# Editing an antibody against an Ancylobacter DUF1488 protein

How does an antibody grip a surface that is partly greasy and partly charged? This site, on a DUF1488 domain-containing protein from Ancylobacter, combines a methionine-bearing loop, strands studded with arginines, and a helix that mixes small hydrophobic side chains with charged ones. A binder has to cover the nonpolar patches without stranding the charges beside them.

The target: MVLHHSAMPADDLPDSREIRFRLRGDKDLITCLVGWDVLDRLGDSEAASRADRLARFEEHRTGIEAAAMRKIDTSGAPDGVLRLKAADILQQ

The starting antibody Fv: VH: EVQLQESGAELVRPGTSVKMSCKAAGYTFTAYGIGWVKQRPGHGLEWIGDILPSQGVTNYNEKFKGKATLTADTSSSTAYMQLSSLTSEDSALYYCARIDPELGYSFGYWGQGTLVTVSA VL: DIVMTQSPASLSASVGETVTITCRASENIVNKLTWYQQKQGKSPQLLVYNAKNLAEGVPSRFSGSGSGTQFSLKINSLQPEDFGSYYCQHYLLYPFTFGTGTKLEIK

Predicted structure:
């Protein structure tokens, strides 16, 4: 499956403490979720604001999207949703 | 060619509602989001909100929550905006625009605008 | 909300001059900044996205620069068709607010 950048910008979800972004396929969208804890580890500190957290996501976006695509390739995305854990992103 | 055709001008009374349309052509409607922008003379451009038609997901500027309602009909490739409880502050030109991820989520293509005039 | 402030609010310049318009974000928006041009009586048109990338068909006399909180749009060798209004917009965190606008008038 060839995946593209999401149709919509990423968004910070305070209620679940996640950032949501989407990957666009030929016919459908896959919703990807990455926890605030993962972004805090990527930056070695808690983000100071929602804007700082999204800025950190954007600075790491290429790596995060690559990890999402690999996980979709190996495990699929049941119900069109993929949850990323630290292990999916924080490897060399 | 990507085209967004907006509905015609509206002359309406205060306290009523208006629903305008944005018909898309030349691309896969469900693959892109649609944003809405208000323009009043002297006030520049204001972001109202957006919708992802494939999932019906909406995002609103808090300033327009309760004022604007965004919907879409994928079978007709048309996005809609309804404005409720109209006042003179709602007299404006309203644009729809396509959100282009490959252009940094900028509005790559714009409709021609729908002029709404609220007059007693 | 992230507030976008443009400077100057209005500007008069002659054909052939070089002008610079600035946009300041109240928070770090990385490079998530877009410039639009709006000619009188027309819809806005995309000029620059991601702070520095010219949209298709935009003349090379336009250039965008900046990152973080300070951004500029430069127009070299101003042409008569360049007059109108210019707006920046960010798209880092909802709501995606526009700048206050700059009206460019030809002397």
């Amino acid at each position: 499956m060839v995946l593209h950048h999401s149709a919509m910008p990423a968004d910070d979800l305070p209620d679940s403490r996640e950032i949501r972004f989407r990957l666009r396929g030929d016919k459908d969208l896959i919703t990807c979720l990455v926890g605030w804890d993962v972004l805090d580890r990527l930056g070695d500190s808690e983000a100071a604001s929602r804007a700082d957290r999204l800025a950190r996501f954007e600075e790491h976006r290429t790596g995060i999207e690559a990890a999402a695509m690999r996980k979709i390739d190996t495990s699929g995305a049941p119900d069109g949703v993929l949850r990323l854990k630290a292990a999916d992103i924080l490897q060399q | 060619e990507v085209q967004l055709q907006e509905s015609g001008a509206e002359l309406v009374r205060p306290g009523t509602s208006v629903k305008m349309s944005c018909k898309a052509a030349g691309y896969t409607f469900t693959a892109y989001g649609i944003g809405w922008v208000k323009q009043r003379p002297g006030h520049g451009l204001e972001w109202i909100g957006d919708i992802l038609p494939s999932q019906g997901v909406t995002n609103y500027n808090e300033k327009f929550k309760g004022k604007a309602t965004l919907t879409a009909d994928t079978s007709s490739s048309t996005a809609y905006m309804q404005l409720s409880s109209l006042t003179s502050e709602d007299s404006a030109l309203y644009y729809c625009a396509r959100i282009d991820p490959e252009l940094g989520y900028s509005f790559g293509y714009w409709g021609q605008g729908t002029l709404v005039t609220v007059s007693a | 909300d992230i507030v976008m402030t443009q400077s100057p609010a209005s500007l008069s310049a002659s054909v052939g001059e070089t002008v610079t318009i600035t946009c300041r974000a109240s928070e770090n928006i990385v490079n998530k900044l877009t410039w639009y041009q709006q000619k009188q009586g027309k819809s806005p048109q995309l000029l620059v996205y991601n702070a520095k990338n010219l949209a298709e068909g935009v003349p090379s006399r336009f250039s965008g620069s900046g990152s973080g909180t300070q951004f500029s749009l430069k127009i070299n060798s101003l042409q008569p068709e360049d007059f109108g209004s210019y707006y920046c917009q960010h798209y880092l965190l909802y709501p995606f607010t526009f700048g206050t606008g700059t009206k460019l008038e030809i002397k």

Every structure and binding change here is a computational prediction, and none has been measured. Antibody residues are always marked heavy or light, and unmarked residues belong to the target. Numbering runs sequentially along each chain. Each variant is built on the current lead, the best design so far, and compared with it.

## Light V30F

Light V30, in CDR-L1, rests against A55 on the target's helix. Is predicted binding diminished with phenylalanine here?

Result: Yes, it is diminished.

The ring reaches D52 as well as A55, but light E27 loses A51, and heavy P101 and heavy Y105 lose their packing against S6. The extra bulk may nudge the whole antibody out of position.

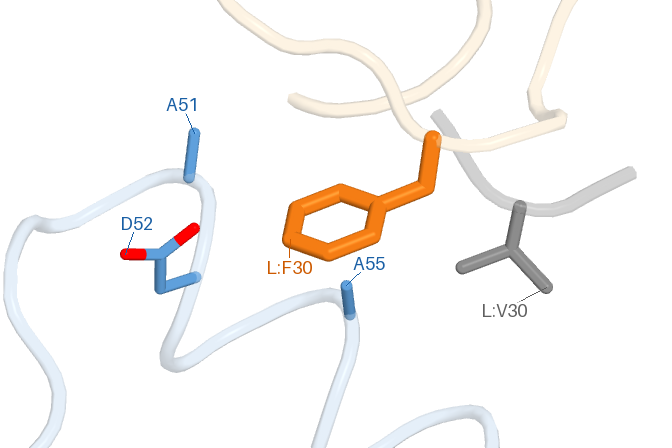
Light V30F beside A51, D52 and A55, with the old side chain gray, the new one orange and target residues blue. Dashes in these pictures mark polar contacts in a single prediction; the description keeps to bonds found in a majority of the models.

## Light E27Y and light L93F

Light E27, in CDR-L1, touches A51, while light L93, in CDR-L3, lies against R50, A51 and L54. With aromatics at both positions, should we expect better or worse binding?

Result: Far worse, the prediction says.

The variant has no reliable modelled pose, so its contacts are unknown. Crowding against the helix is plausible, but neither edit can be blamed alone.

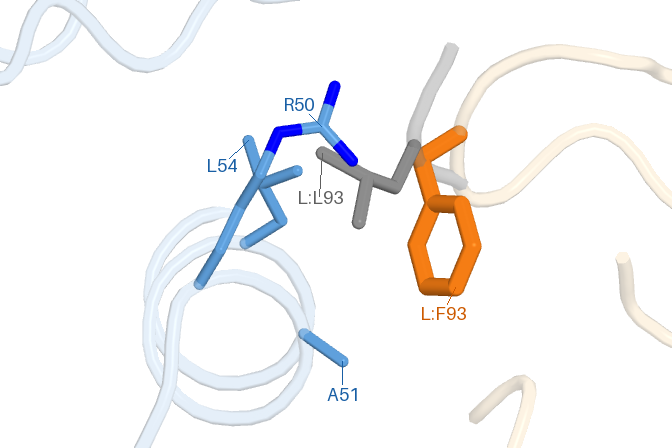
Light L93F with target residues R50, A51 and L54.

## Light L92Y

Light L92, in CDR-L3, covers A51, L54 and A55. Is a tyrosine expected to keep, gain or lose binding?

Result: It is likely to lose binding.

Again the placement is too uncertain to read. Leucine suits this nonpolar patch, and a longer, rigid ring may not fit it.

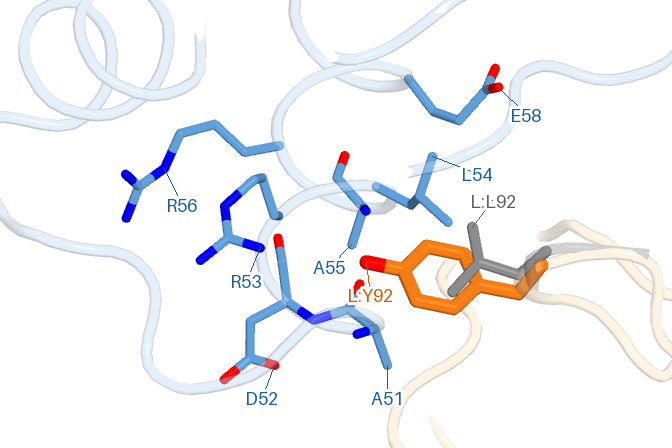
Light L92Y laid onto the earlier design's pose, near helix residues including A51, L54 and A55.

## Heavy L52R

Heavy L52, in CDR-H2, touches M8, R22 and L29. Does arginine diminish the modelled binding?

Result: No, it stays about the same, and the lead keeps its leucine.

Arginine retains only M8. Heavy D50 and heavy I99 also lose M8, and heavy P101 loses S6. The contacts don't explain why these losses cost so little.

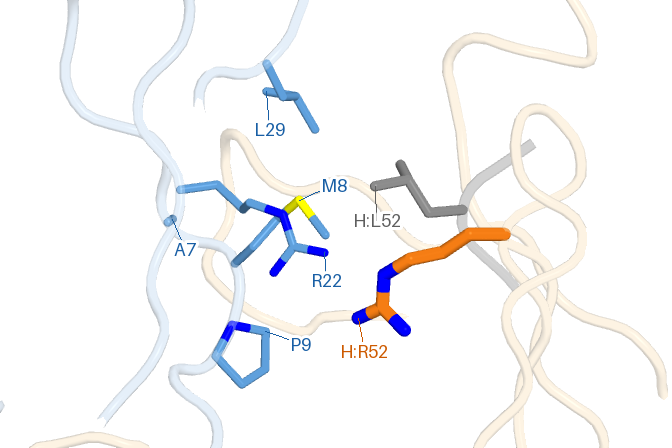
Heavy L52R with A7, M8, P9, R22 and L29.

## Light L93Y

This edit changes light L93 alone, where it meets R50, A51 and L54. Would a tyrosine variant be a better or worse bet than the current lead?

Result: Worse, as predicted binding drops.

No trustworthy pose emerges. A poor fit between ring and helix is a reasonable guess, though there are no contacts to confirm it.

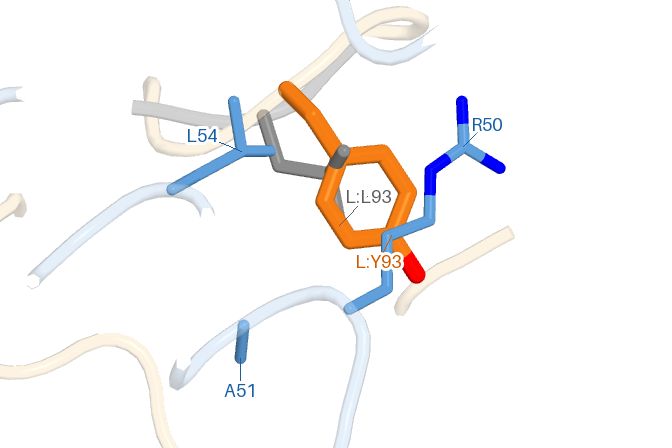
Light L93Y with R50, A51 and L54.

## Heavy A31Y and heavy Y105F

Heavy A31, in CDR-H1, hydrogen bonds to R24 through its backbone. Heavy Y105, in CDR-H3, lies along S6, A7, M8 and P9 and hydrogen bonds to S6 and R61. Should the pair keep, gain or lose binding?

Result: A gain is predicted, and both edits enter the current lead.

Heavy Y31 lies against R24 and K27 and hydrogen bonds to the backbone of D26. Heavy F105 gives up the tyrosine's hydrogen bonds but nestles among S6, M8, P9 and R61. Aromatic rings can pack well along arginine and lysine side chains, which may help, but the credit cannot be divided between these edits.

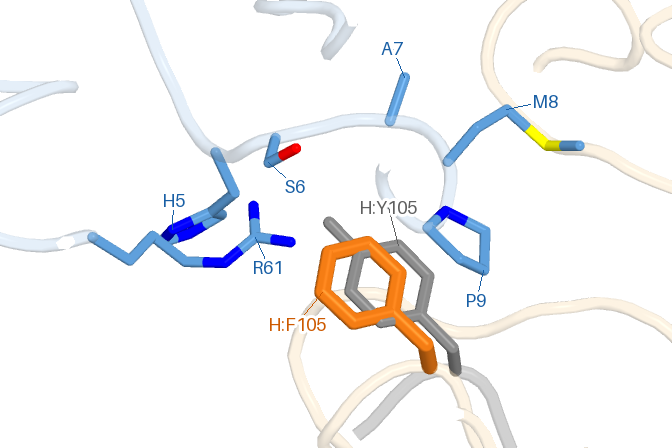
Heavy Y105F with the target's H5 to P9 stretch and R61.

## Heavy Y32W

Heavy Y32, in CDR-H1, hydrogen bonds to R24. Is binding expected to weaken with tryptophan?

Result: No, it is about level, and the edit is not carried forward.

The larger ring rests against R24 instead, and heavy Y31 gains a hydrogen bond to the backbone of K27. The new interactions seem to roughly repay the lost one.

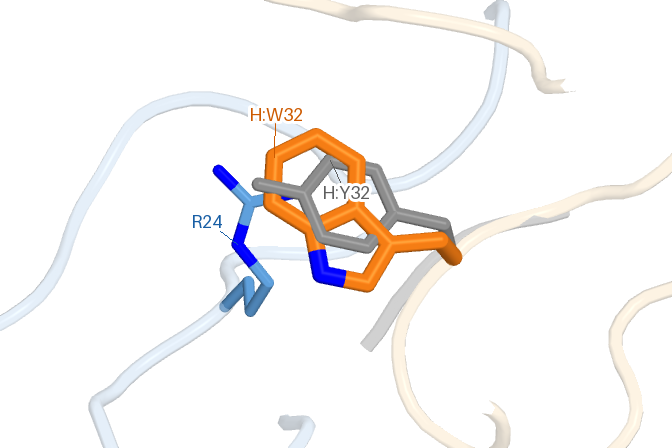
Heavy Y32W next to R24.

## Heavy G33D

Heavy G33, in CDR-H1, only grazes A7 and M8. Does aspartate make for better or worse binding in the model?

Result: Much worse.

The aspartate presses against M8, while heavy L52 and heavy I99 lose that methionine and heavy Q55 loses its hydrogen bond to R22. Glycine probably leaves room for M8, and a carboxylate both takes that room and puts charge in nonpolar surroundings.

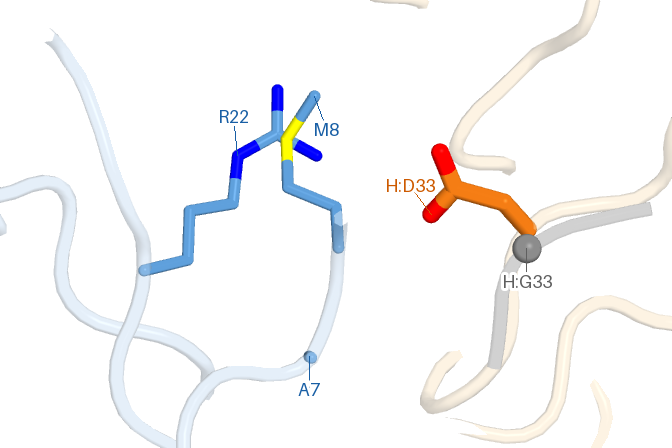
Heavy G33D with A7, M8 and R22.

## Heavy Y31R

The lead's heavy Y31 contacts R24, K27 and the D26 backbone. Is arginine likely to keep, gain or lose binding?

Result: It is predicted to keep about the same binding, so tyrosine stays.

Heavy R31 makes a backbone hydrogen bond to R24, as alanine did, but brings like charges close together. Heavy L52 and heavy Q55 lose their interactions with R22. The contacts don't account for the even outcome, which suggests that a ring is not essential here.

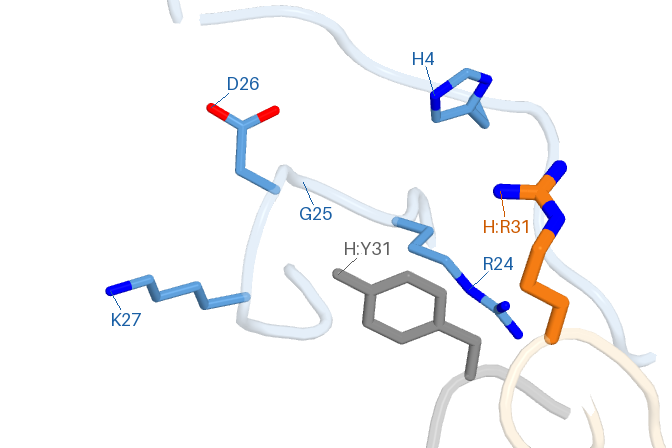
Heavy Y31R with H4 and the R24 to K27 stretch.

## Heavy P101F

Heavy P101, in CDR-H3, sits against S6 and A7. Does phenylalanine reduce predicted binding?

Result: Yes, binding falls.

Heavy F101 touches M8 and forms a backbone-to-backbone hydrogen bond with A7, and light Y94 picks up P9. However, heavy F105 loses S6 and R61, heavy Q55 loses its bond to R22, and light E27 ends up near the similarly charged D52. Proline may hold the loop in a shape that suits the rest of the interface.

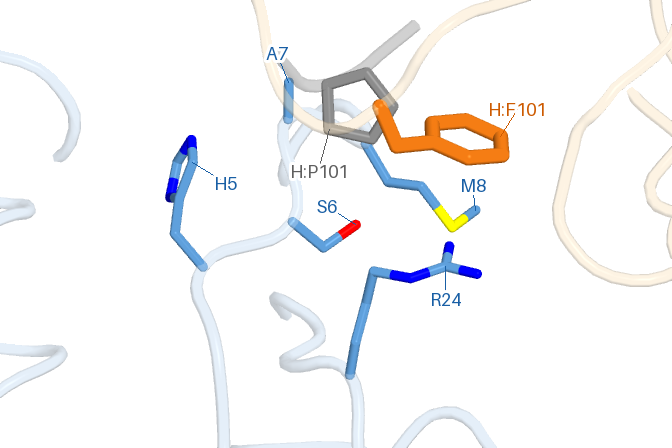
Heavy P101F with H5, S6, A7, M8 and R24.

## Light L93Y, revisited

Light L93 still meets R50, A51 and L54, but the lead now carries heavy Y31 and heavy F105. In this setting, is tyrosine expected to bind better or worse?

Result: Far worse, by the computation.

This time there is a pose, and tyrosine touches the same residues as leucine. Contacts alone don't explain the drop, though both attempts are consistent with leucine's shape fitting better.

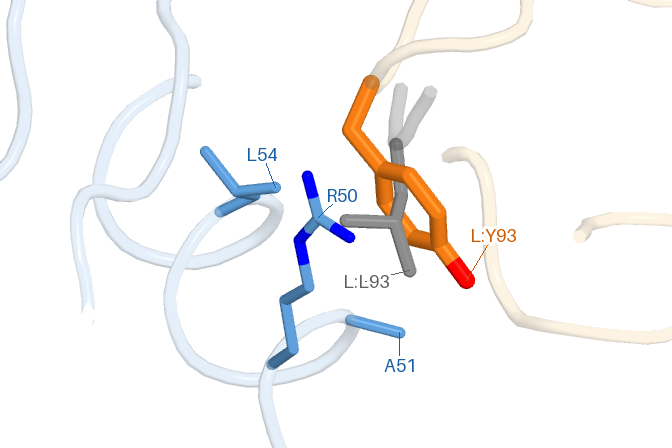
Light L93Y with the helix residues R50, A51 and L54.

## Light L92Y and light Y94K

Light L92 covers A51, L54 and A55, and light Y94, also in CDR-L3, rests against D11. Will the pair keep, gain or lose binding in the model?

Result: A large loss is predicted.

Lysine could in principle pair with D11, but there is no dependable pose to check. Light L92Y was unfavorable alone on the starting design, so the lysine's own effect remains unclear.

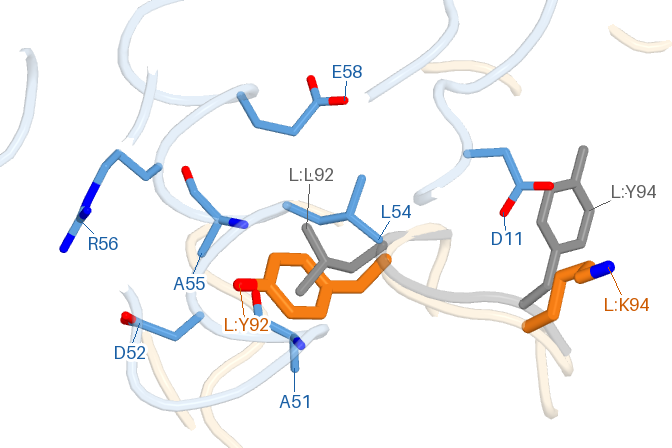
Light L92Y and light Y94K laid onto the earlier design's pose, with D11 and helix residues including A51, L54 and A55.

## Heavy Q55D

Heavy Q55, in CDR-H2, lies against R22 and hydrogen bonds to it. Is computed binding diminished by aspartate?

Result: No, it is enhanced, and heavy D55 joins the current lead.

The neutral hydrogen bond becomes a salt bridge with R22. Unlike the aspartate tried at heavy 33, this one has an opposite charge to pair with, which probably explains the gain.

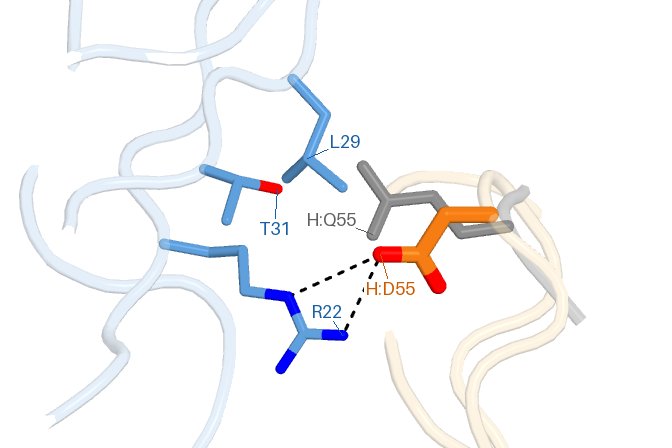
Heavy Q55D with R22, L29 and T31.

## Light Y94L

Light Y94 lies against D11. Would leucine be expected to bind better or worse?

Result: Worse, with a drop in predicted binding.

Leucine scarcely reaches D11. Tyrosine's length and polar tip likely make it the better neighbor for an aspartate.

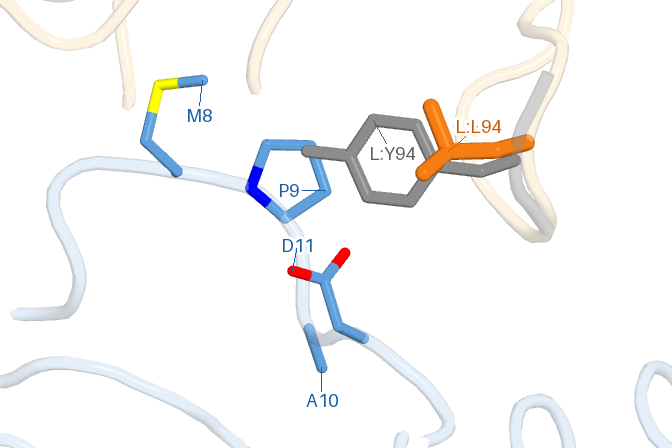
Light Y94L with M8, P9, A10 and D11.

## Heavy S54A

Heavy S54, in CDR-H2, makes only glancing contact with L29. Should alanine keep, gain or lose binding?

Result: It is likely to gain binding, and the edit is carried forward.

Alanine is also only marginally in contact, but neighboring heavy D55 now touches L29. Removing the hydroxyl may let the loop settle closer to this hydrophobic residue, although the structural evidence is thin.

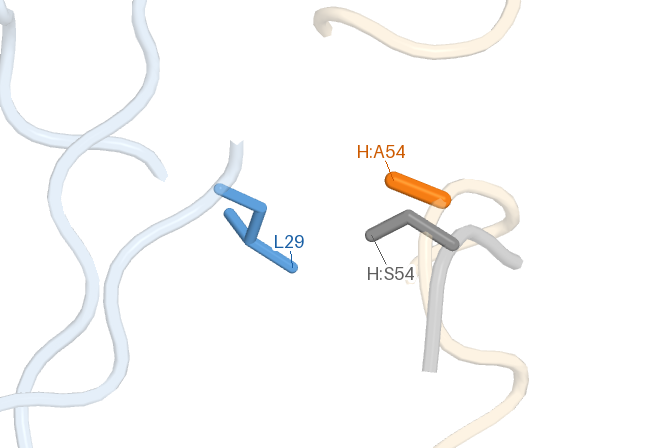
Heavy S54A next to L29.

## Heavy T30R and light L93W

Heavy T30, in CDR-H1, just brushes R24, and light L93 sits against R50, A51 and L54. Do these edits together diminish predicted binding?

Result: Yes, sharply, so the lead is unchanged.

Heavy R30 only skims K27. Light W93 spreads over A10, D11, D12, R50 and L54, and heavy L52 and heavy F105 pick up A7. Meanwhile, light L92 loses A51 and light Y94 loses D11. The tryptophan may be displacing its neighbors, but the arginine, near a like charge, could share the blame.

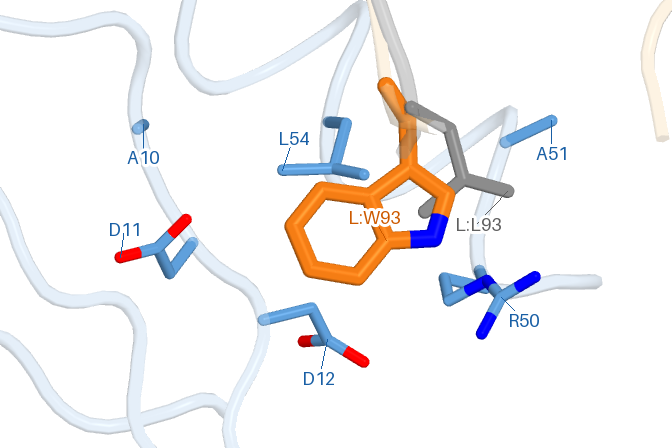
Light L93W with A10, D11, D12, R50, A51 and L54.

## The final design

The best design overall carries heavy A31Y, heavy S54A, heavy Q55D and heavy Y105F, with the light chain unchanged. It is predicted to bind far better than the starting antibody, and its interface is modelled with confidence.

Its sequence: VH: EVQLQESGAELVRPGTSVKMSCKAAGYTFTYYGIGWVKQRPGHGLEWIGDILPADGVTNYNEKFKGKATLTADTSSSTAYMQLSSLTSEDSALYYCARIDPELGFSFGYWGQGTLVTVSA VL: DIVMTQSPASLSASVGETVTITCRASENIVNKLTWYQQKQGKSPQLLVYNAKNLAEGVPSRFSGSGSGTQFSLKINSLQPEDFGSYYCQHYLLYPFTFGTGTKLEIK

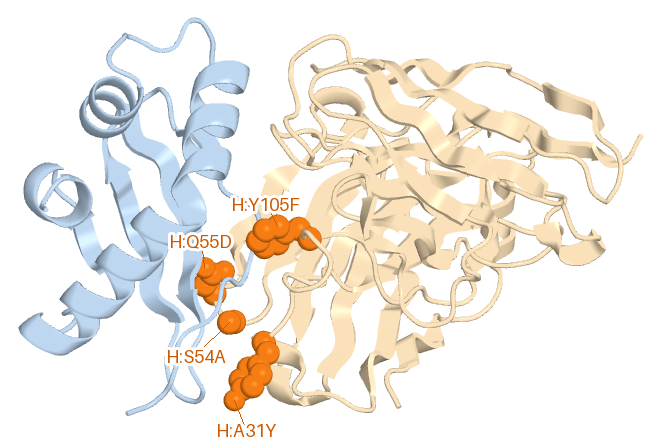
The final complex, with the target pale blue, the antibody pale orange and side chains that differ from the start shown as orange spheres.

## What this target wants

Around the target's S6 to P9 loop, the predictions favor a snug, largely nonpolar cradle. Heavy D50, heavy L52, heavy I99 and heavy F105 surround M8, heavy P101 meets S6 and A7, and light F96 covers P9. Glycine at heavy 33 and proline at heavy 101 are worth keeping, while heavy 52 tolerates arginine without benefit.

Along the strands, they favor aspartate at heavy 55 to pair with R22, and alanine over serine at heavy 54, near L29. Tyrosine at heavy 31 fits beside R24 and D26, though it helped only as part of a pair with heavy F105, and arginine does about as well.

On the helix, they favor the existing aliphatic side chains: valine at light 30 and leucines at light 92 and light 93, covering A51, L54 and A55. Light K32 supplies a salt bridge to E58, and nearby D11 prefers tyrosine to leucine at light 94.

The predictions argue against pushing a charge onto M8 or putting aromatic rings against the helix. Every variant with a new ring there fared worse, even when that ring reached more of the target.